# Editing a minibinder against a CopZ zinc binding domain-containing protein

The target is a CopZ zinc binding domain-containing protein from Pseudomonadota.

Target sequence: MECSEVSARTIAHHIRDAWKWVGKAGRYFFCDDPECDVVYFGDDGTLILKSQLRTQVGAKEAFDDFLVCYCFGVTKTDALSDPGIRNFVMTQTKLGLCACDTSNPSGRCCLKDFPGKRKTE

Starting binder: SREERRILQRLIKEIKRIEREAQDKLDKAKKAGDEKEAKFYHDLLYEHIYPIRERLQRLLRRQ

All structures and outcomes described here are computed predictions, and none is a laboratory measurement.

## L26->F

Binder L26, in helix 1, has no lasting contact with the target. With phenylalanine in its place, predicted affinity is higher, and the mutant becomes the incumbent, the design on which further edits are made.

F26 rests against target A18 and W19, and binder H42 gains a hydrogen bond to target R54. The larger, flat side chain probably covers a nonpolar patch that leucine cannot hold.

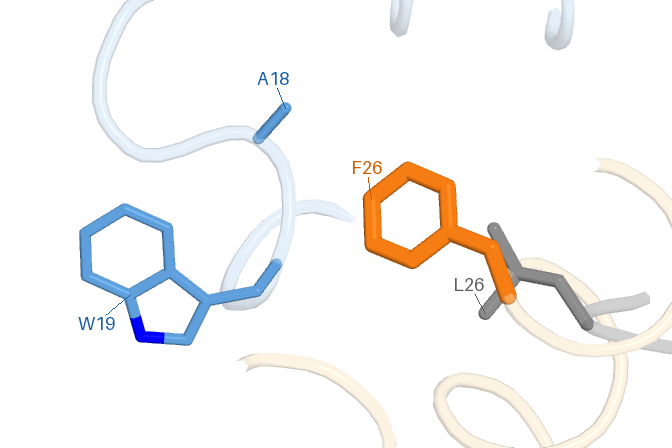
L26->F beside target A18 and W19, with the old side chain gray, the new one orange and target residues blue. In every panel, a dashed line is a polar contact in that particular model; some don't hold up in repeat predictions, and the text doesn't count them.

## K13->L/Y46->R

Binder K13, in helix 1, lies against target L97. Binder Y46, in helix 2, hydrogen-bonds to the backbone of target A12 and H13 and touches target H13 and R54. The double mutant comes out ahead in the prediction, and both edits are kept.

L13 retains the contact with target L97. R46 extends the backbone bonding to target I15, although it lies against the like-charged target R54, which loses its bond to binder H42. A nonpolar partner for L97 may help, as may arginine's several hydrogen-bond donors, but the two effects cannot be separated.

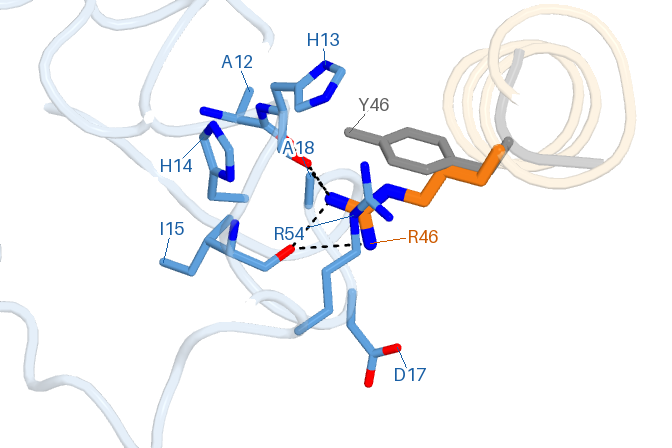
Y46->R with target A12, H13, I15 and R54.

## E54->Y

Binder E54, in helix 2, only grazes target C71. Tyrosine leaves predicted affinity about the same, and the incumbent stays.

Y54 hydrogen-bonds to target H13 and S103 and sits against target C71 and S103. These contacts bring no evident gain, perhaps because the new hydrogen bonds merely replace bonds to water.

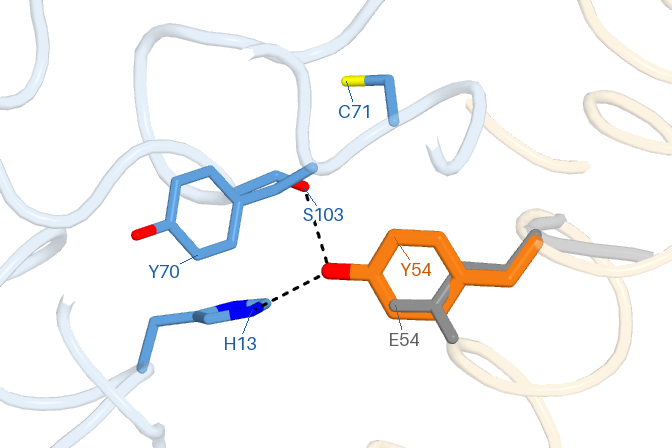
E54->Y with target H13, Y70, C71 and S103.

## R20->D/R46->E

Binder R20, in helix 1, forms a salt bridge with target D101 near the like-charged target R9. Binder R46 bonds to the target backbone beside target R54. With both charges reversed, the mutant scores below the incumbent and is dropped.

E46 trades the backbone bonds for a salt bridge with target R54, while D20 finds no regular partner. Removing two like-charge pairings apparently fails to repay the loss of the D101 bridge, the backbone bonds, or both.

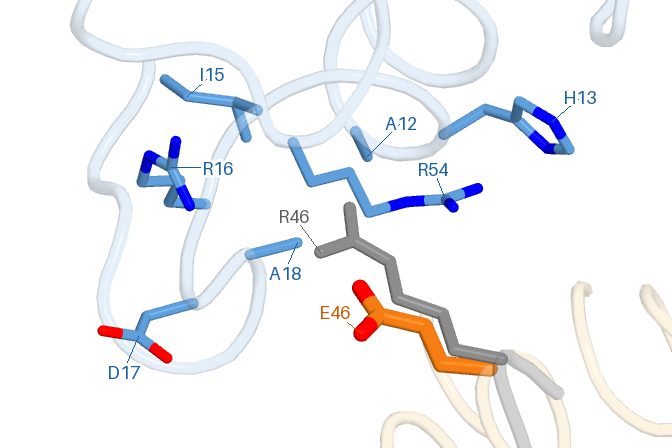
R46->E with target A12, H13, I15 and R54.

## I12->F

Binder I12, in helix 1, leans on target L97. Phenylalanine here is expected to reduce affinity, so isoleucine remains.

F12 reaches target C98 as well as L97. However, binder L60 loses target F88 and Q92, and binder Y50 loses a hydrogen bond to target H13. The bulky ring may shift the binder enough to loosen helix 2.

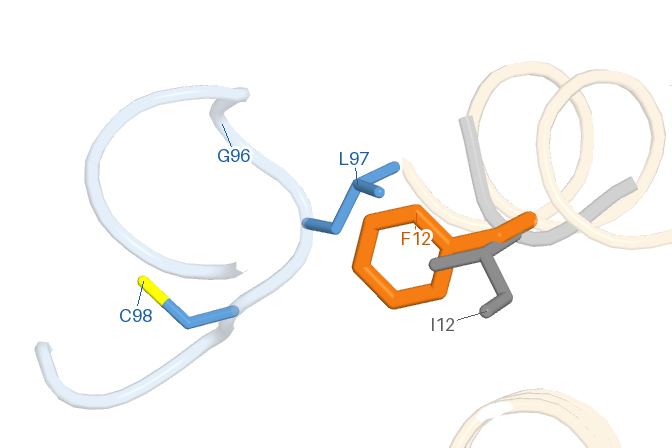
I12->F next to target G96, L97 and C98.

## R61->L

Binder R61, near the end of helix 2, bonds to the backbone of target F72 and G73, touches target V74, I85 and F88, and forms a salt bridge with target D78. The leucine mutant scores level with the incumbent and is not adopted.

L61 keeps only the contact with target F88. Arginine's elaborate network thus seems to offer little net advantage, possibly because ordering and desolvating a flexible, charged side chain is costly.

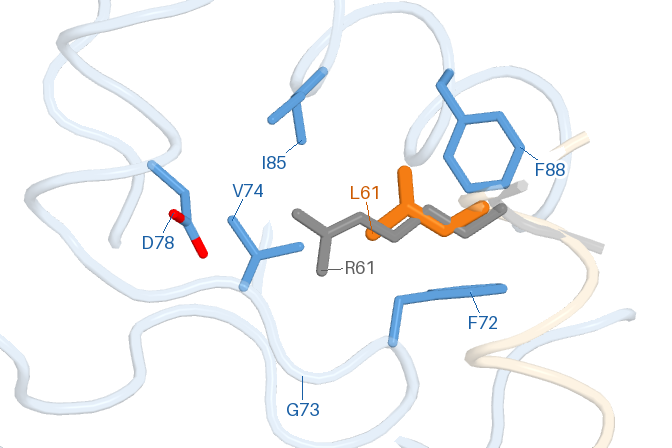
R61->L among target F72, G73, V74, D78, I85 and F88.

## H42->S/R58->Y

In helix 2, binder H42 covers target A18 and W19, and binder R58 touches target F72. Replacing both makes no appreciable difference to predicted affinity, and neither edit is kept.

S42 hardly reaches its neighbours, Y58 makes no stable contact, and binder R53 loses its bond to target S103. Binder A38 now meets target W19, and binder R20 no longer sits close to target R9. These shifts may offset the losses, or the original contacts may matter little.

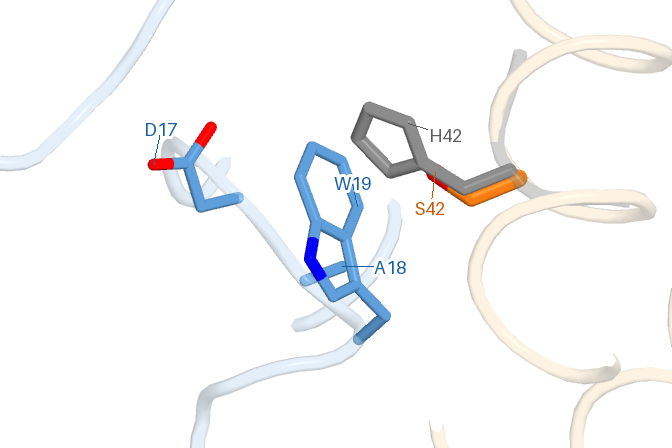
H42->S beside target D17, A18 and W19.

## Q57->R

Binder Q57, in helix 2, fits against target C71 and F72 and hydrogen-bonds to the backbone of target L97. With arginine, the modelled interface deteriorates sharply, and the edit is rejected.

R57 preserves those contacts and adds target C98, but binder Y50 loses its bond to target H13, and binder R53 and R58 come away from target A99 and F72, respectively. The site probably cannot take a longer, charged side chain without unseating its neighbours.

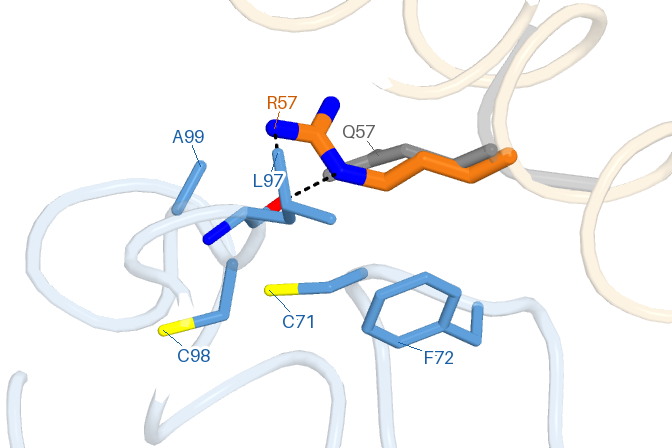
Q57->R among target C71, F72, L97, C98 and A99.

## E14->I

Binder E14, in helix 1, makes no persistent target contact. The isoleucine mutant ties with the incumbent in the prediction and is set aside. I14 is equally out of contact, which likely explains the indifference.

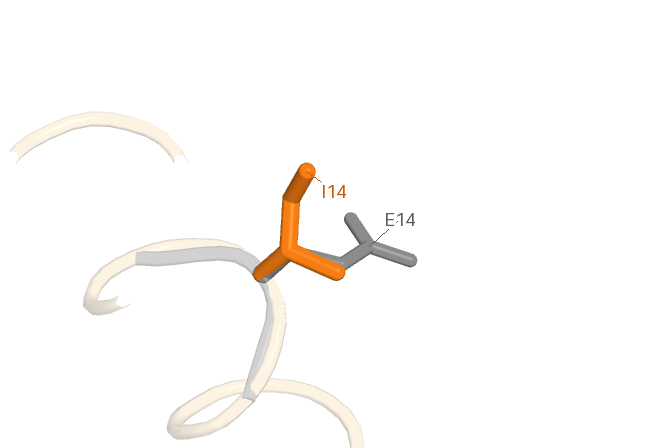
E14->I, with no target residue near enough to draw.

## H42->S/R46->E

Two earlier edits now appear together, removing the binder's histidine from target A18 and W19 and its arginine from the backbone of target A12, H13 and I15. Predicted affinity holds steady, and the incumbent stands.

E46 again pairs with target R54. Binder S42 and A38 touch target W19, and binder Y50 meets target R54, while hydrogen bonds to target A18 and S103 disappear. Since glutamate is tolerated here, R20->D becomes the likelier cause of the decline with R20->D/R46->E, although neither mutant isolates it.

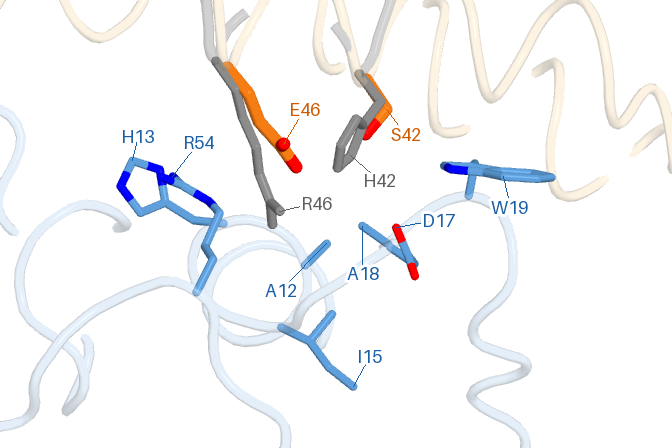
H42->S/R46->E with target A12, H13, I15, A18, W19 and R54.

## I12->H/R46->L

These edits put a polar ring where binder I12 meets target L97, and a hydrocarbon where binder R46 bonds to the target backbone. The mutant falls far behind in the prediction and is discarded.

Binder H12 touches target F72 and L97 and bonds to the L97 backbone, whereas L46 merely rests on target R54. Binder K16 settles against target G96 and L97, but helix 2 loses contacts with target F72, F88 and S103. As with I12->F, a ring at position 12 may disturb the fit, though the absence of any polar group at 46 could also contribute.

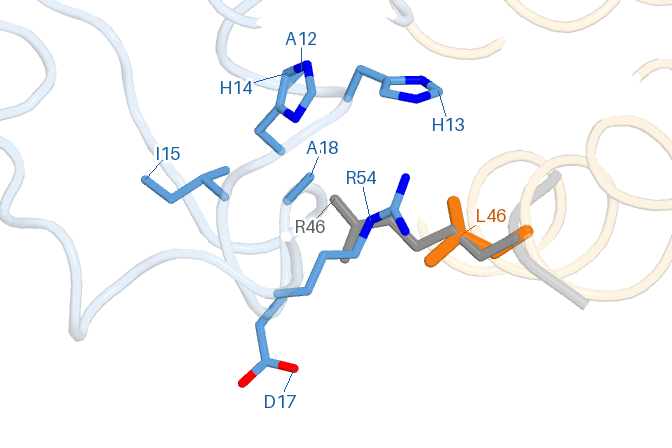
R46->L with target A12, H13, I15 and R54.

## R46->Q

Binder R46, with its bonds to the backbone of target A12, H13 and I15, is now changed alone. Glutamine scores about the same, so arginine stays.

Q46 hydrogen-bonds to the target's H13 backbone and to its R54, which also regains the bond to binder H42. Bonds to target A18 and S103 are lost elsewhere. Position 46 seems not to need a positive charge when other polar contacts are available.

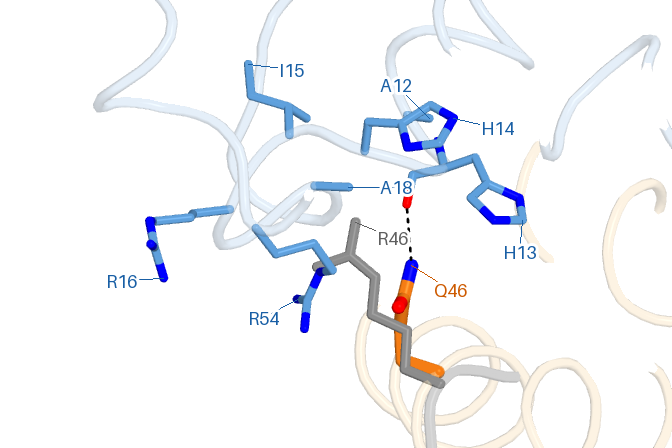
R46->Q with target A12, H13, I15 and R54.

## E35->Q

Binder E35, early in helix 2, lies against target W19. Neutralizing it has no clear effect on predicted affinity, and the edit is not retained. Q35 makes the same contact, which suggests that the charge matters little here.

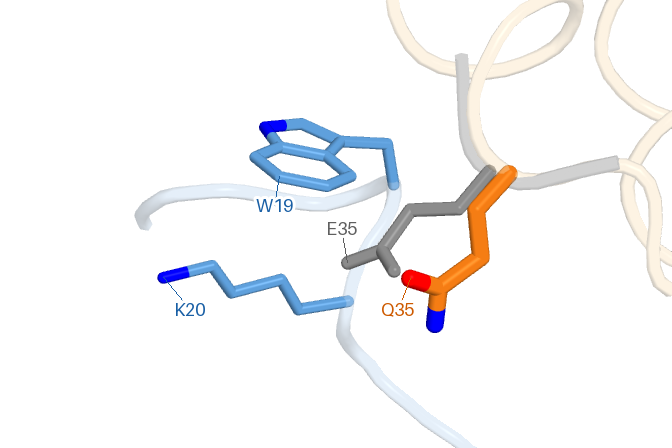
E35->Q beside target W19 and K20.

## L13->I/R58->E

Binder L13 touches target L97, and binder R58 touches target F72. The mutant comes out even in the prediction, leaving the incumbent in place.

I13 still meets target L97, while E58 has no dependable contact. Either aliphatic isomer appears to serve at 13, and the contact from position 58 again looks dispensable.

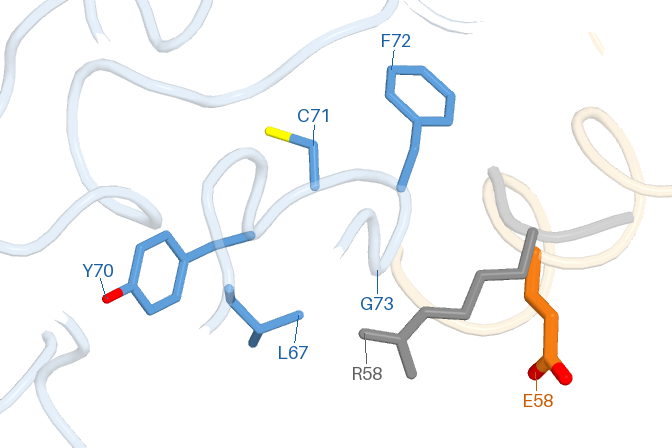
R58->E near target Y70, C71, F72 and G73.

## L60->A

Binder L60, late in helix 2, sits against target F88 and Q92. Trimming it to alanine leaves modelled affinity essentially unchanged, and leucine is retained.

A60 only brushes target F88. The loosening of L60 in both position 12 mutants is therefore more likely a symptom of an altered fit than the cause of their decline.

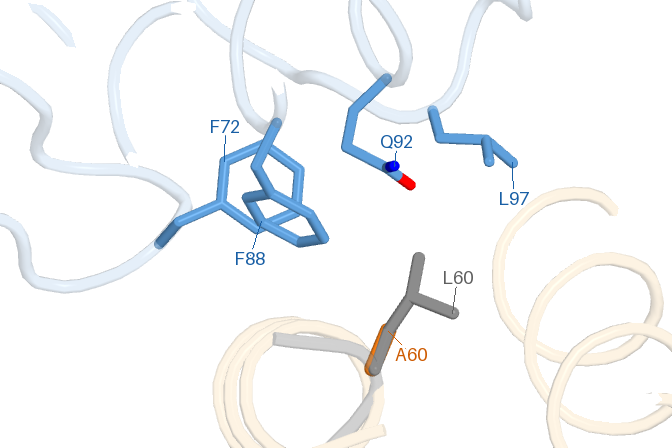
L60->A with target F72, F88, Q92 and L97.

## R53->I

Binder R53, in helix 2, lies along target A99 and hydrogen-bonds to target S103. Predicted affinity is much lower with isoleucine, and the edit is dropped.

I53 holds neither partner, probably because it is too short and has no side-chain donor. Several mutants lose the S103 bond without penalty, so arginine's reach or charge may matter more than that single bond.

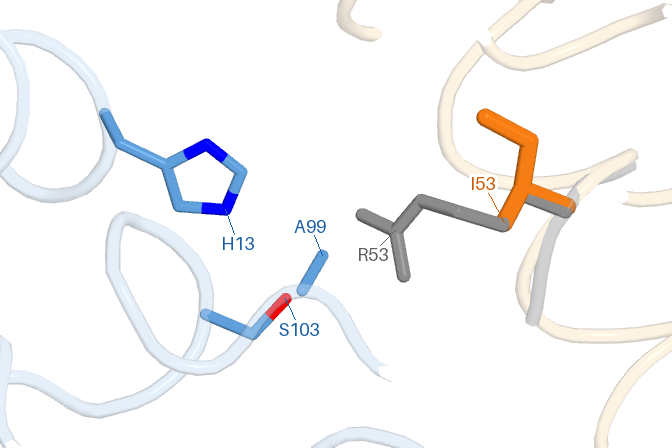
R53->I with target H13, A99 and S103.

## E35->M/R61->L

Binder E35 touches target W19, while binder R61 spans the target's F72 backbone, D78 and F88. Making both nonpolar is expected neither to enhance nor to reduce affinity, and the incumbent remains.

M35 keeps target W19, and L61 keeps target F88. Binder K16 gains contact with target L97 as binder K30 leaves target W19. Both edited positions lie toward the ends of the interface, which may explain their tolerance.

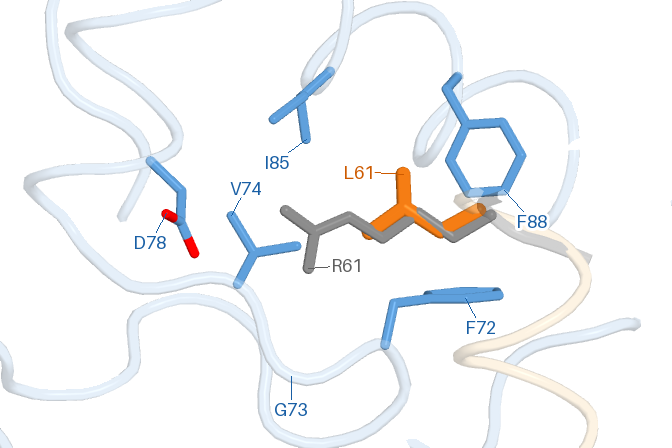
R61->L with target F72, G73, V74, D78, I85 and F88.

## D27->E

Binder D27, in helix 1, forms a salt bridge with target R9. The longer acid scores on a par with the incumbent and is not carried forward.

E27 preserves the bridge, although binder K30 loses contact with target W19. The flexible target arginine presumably accommodates either length.

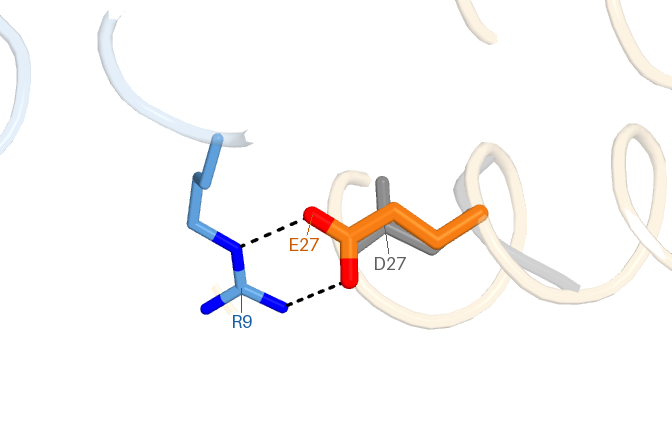
D27->E beside target R9.

## The final design and what the target favors

The best design carries K13->L/L26->F/Y46->R. It scores far above the starting binder, and its interface is predicted with confidence.

Final binder: SREERRILQRLILEIKRIEREAQDKFDKAKKAGDEKEAKFYHDLLREHIYPIRERLQRLLRRQ

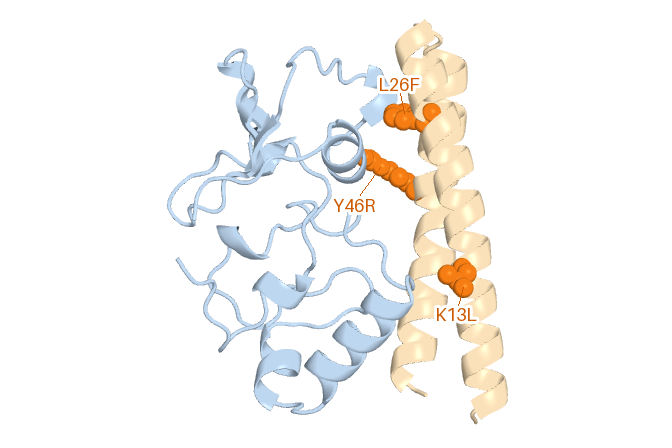
The final complex, with the target pale blue, the binder pale orange and the side chains changed by K13->L/L26->F/Y46->R as orange spheres.

The predictions favor nonpolar cover on two target patches. Target A18 and W19 suit phenylalanine at binder position 26, the only gain traced to a single edit. Target L97 suits isoleucine at binder position 12 and leucine or isoleucine at 13.

Between those patches, the predictions favor polar side chains that fit. Binder Q57, against target C71, F72 and L97, and binder R53, reaching target A99 and S103, appear to carry much of the interface. Binder position 46 takes arginine or glutamine, and also glutamate alongside H42->S. Binder R20 is probably worth keeping opposite target D101, and either acid at 27 pairs with target R9.

Binder positions 14, 35, 42, 54, 58, 60 and 61 tolerate the replacements tried. The predictions argue against arginine at 57, isoleucine at 53 and phenylalanine at 12. Less certainly, because these edits come in pairs, they also disfavor histidine at 12, leucine at 46 and aspartate at 20. Above all, they caution against added bulk near target L97 and C98, where a new local contact comes with losses along the binder's second helix.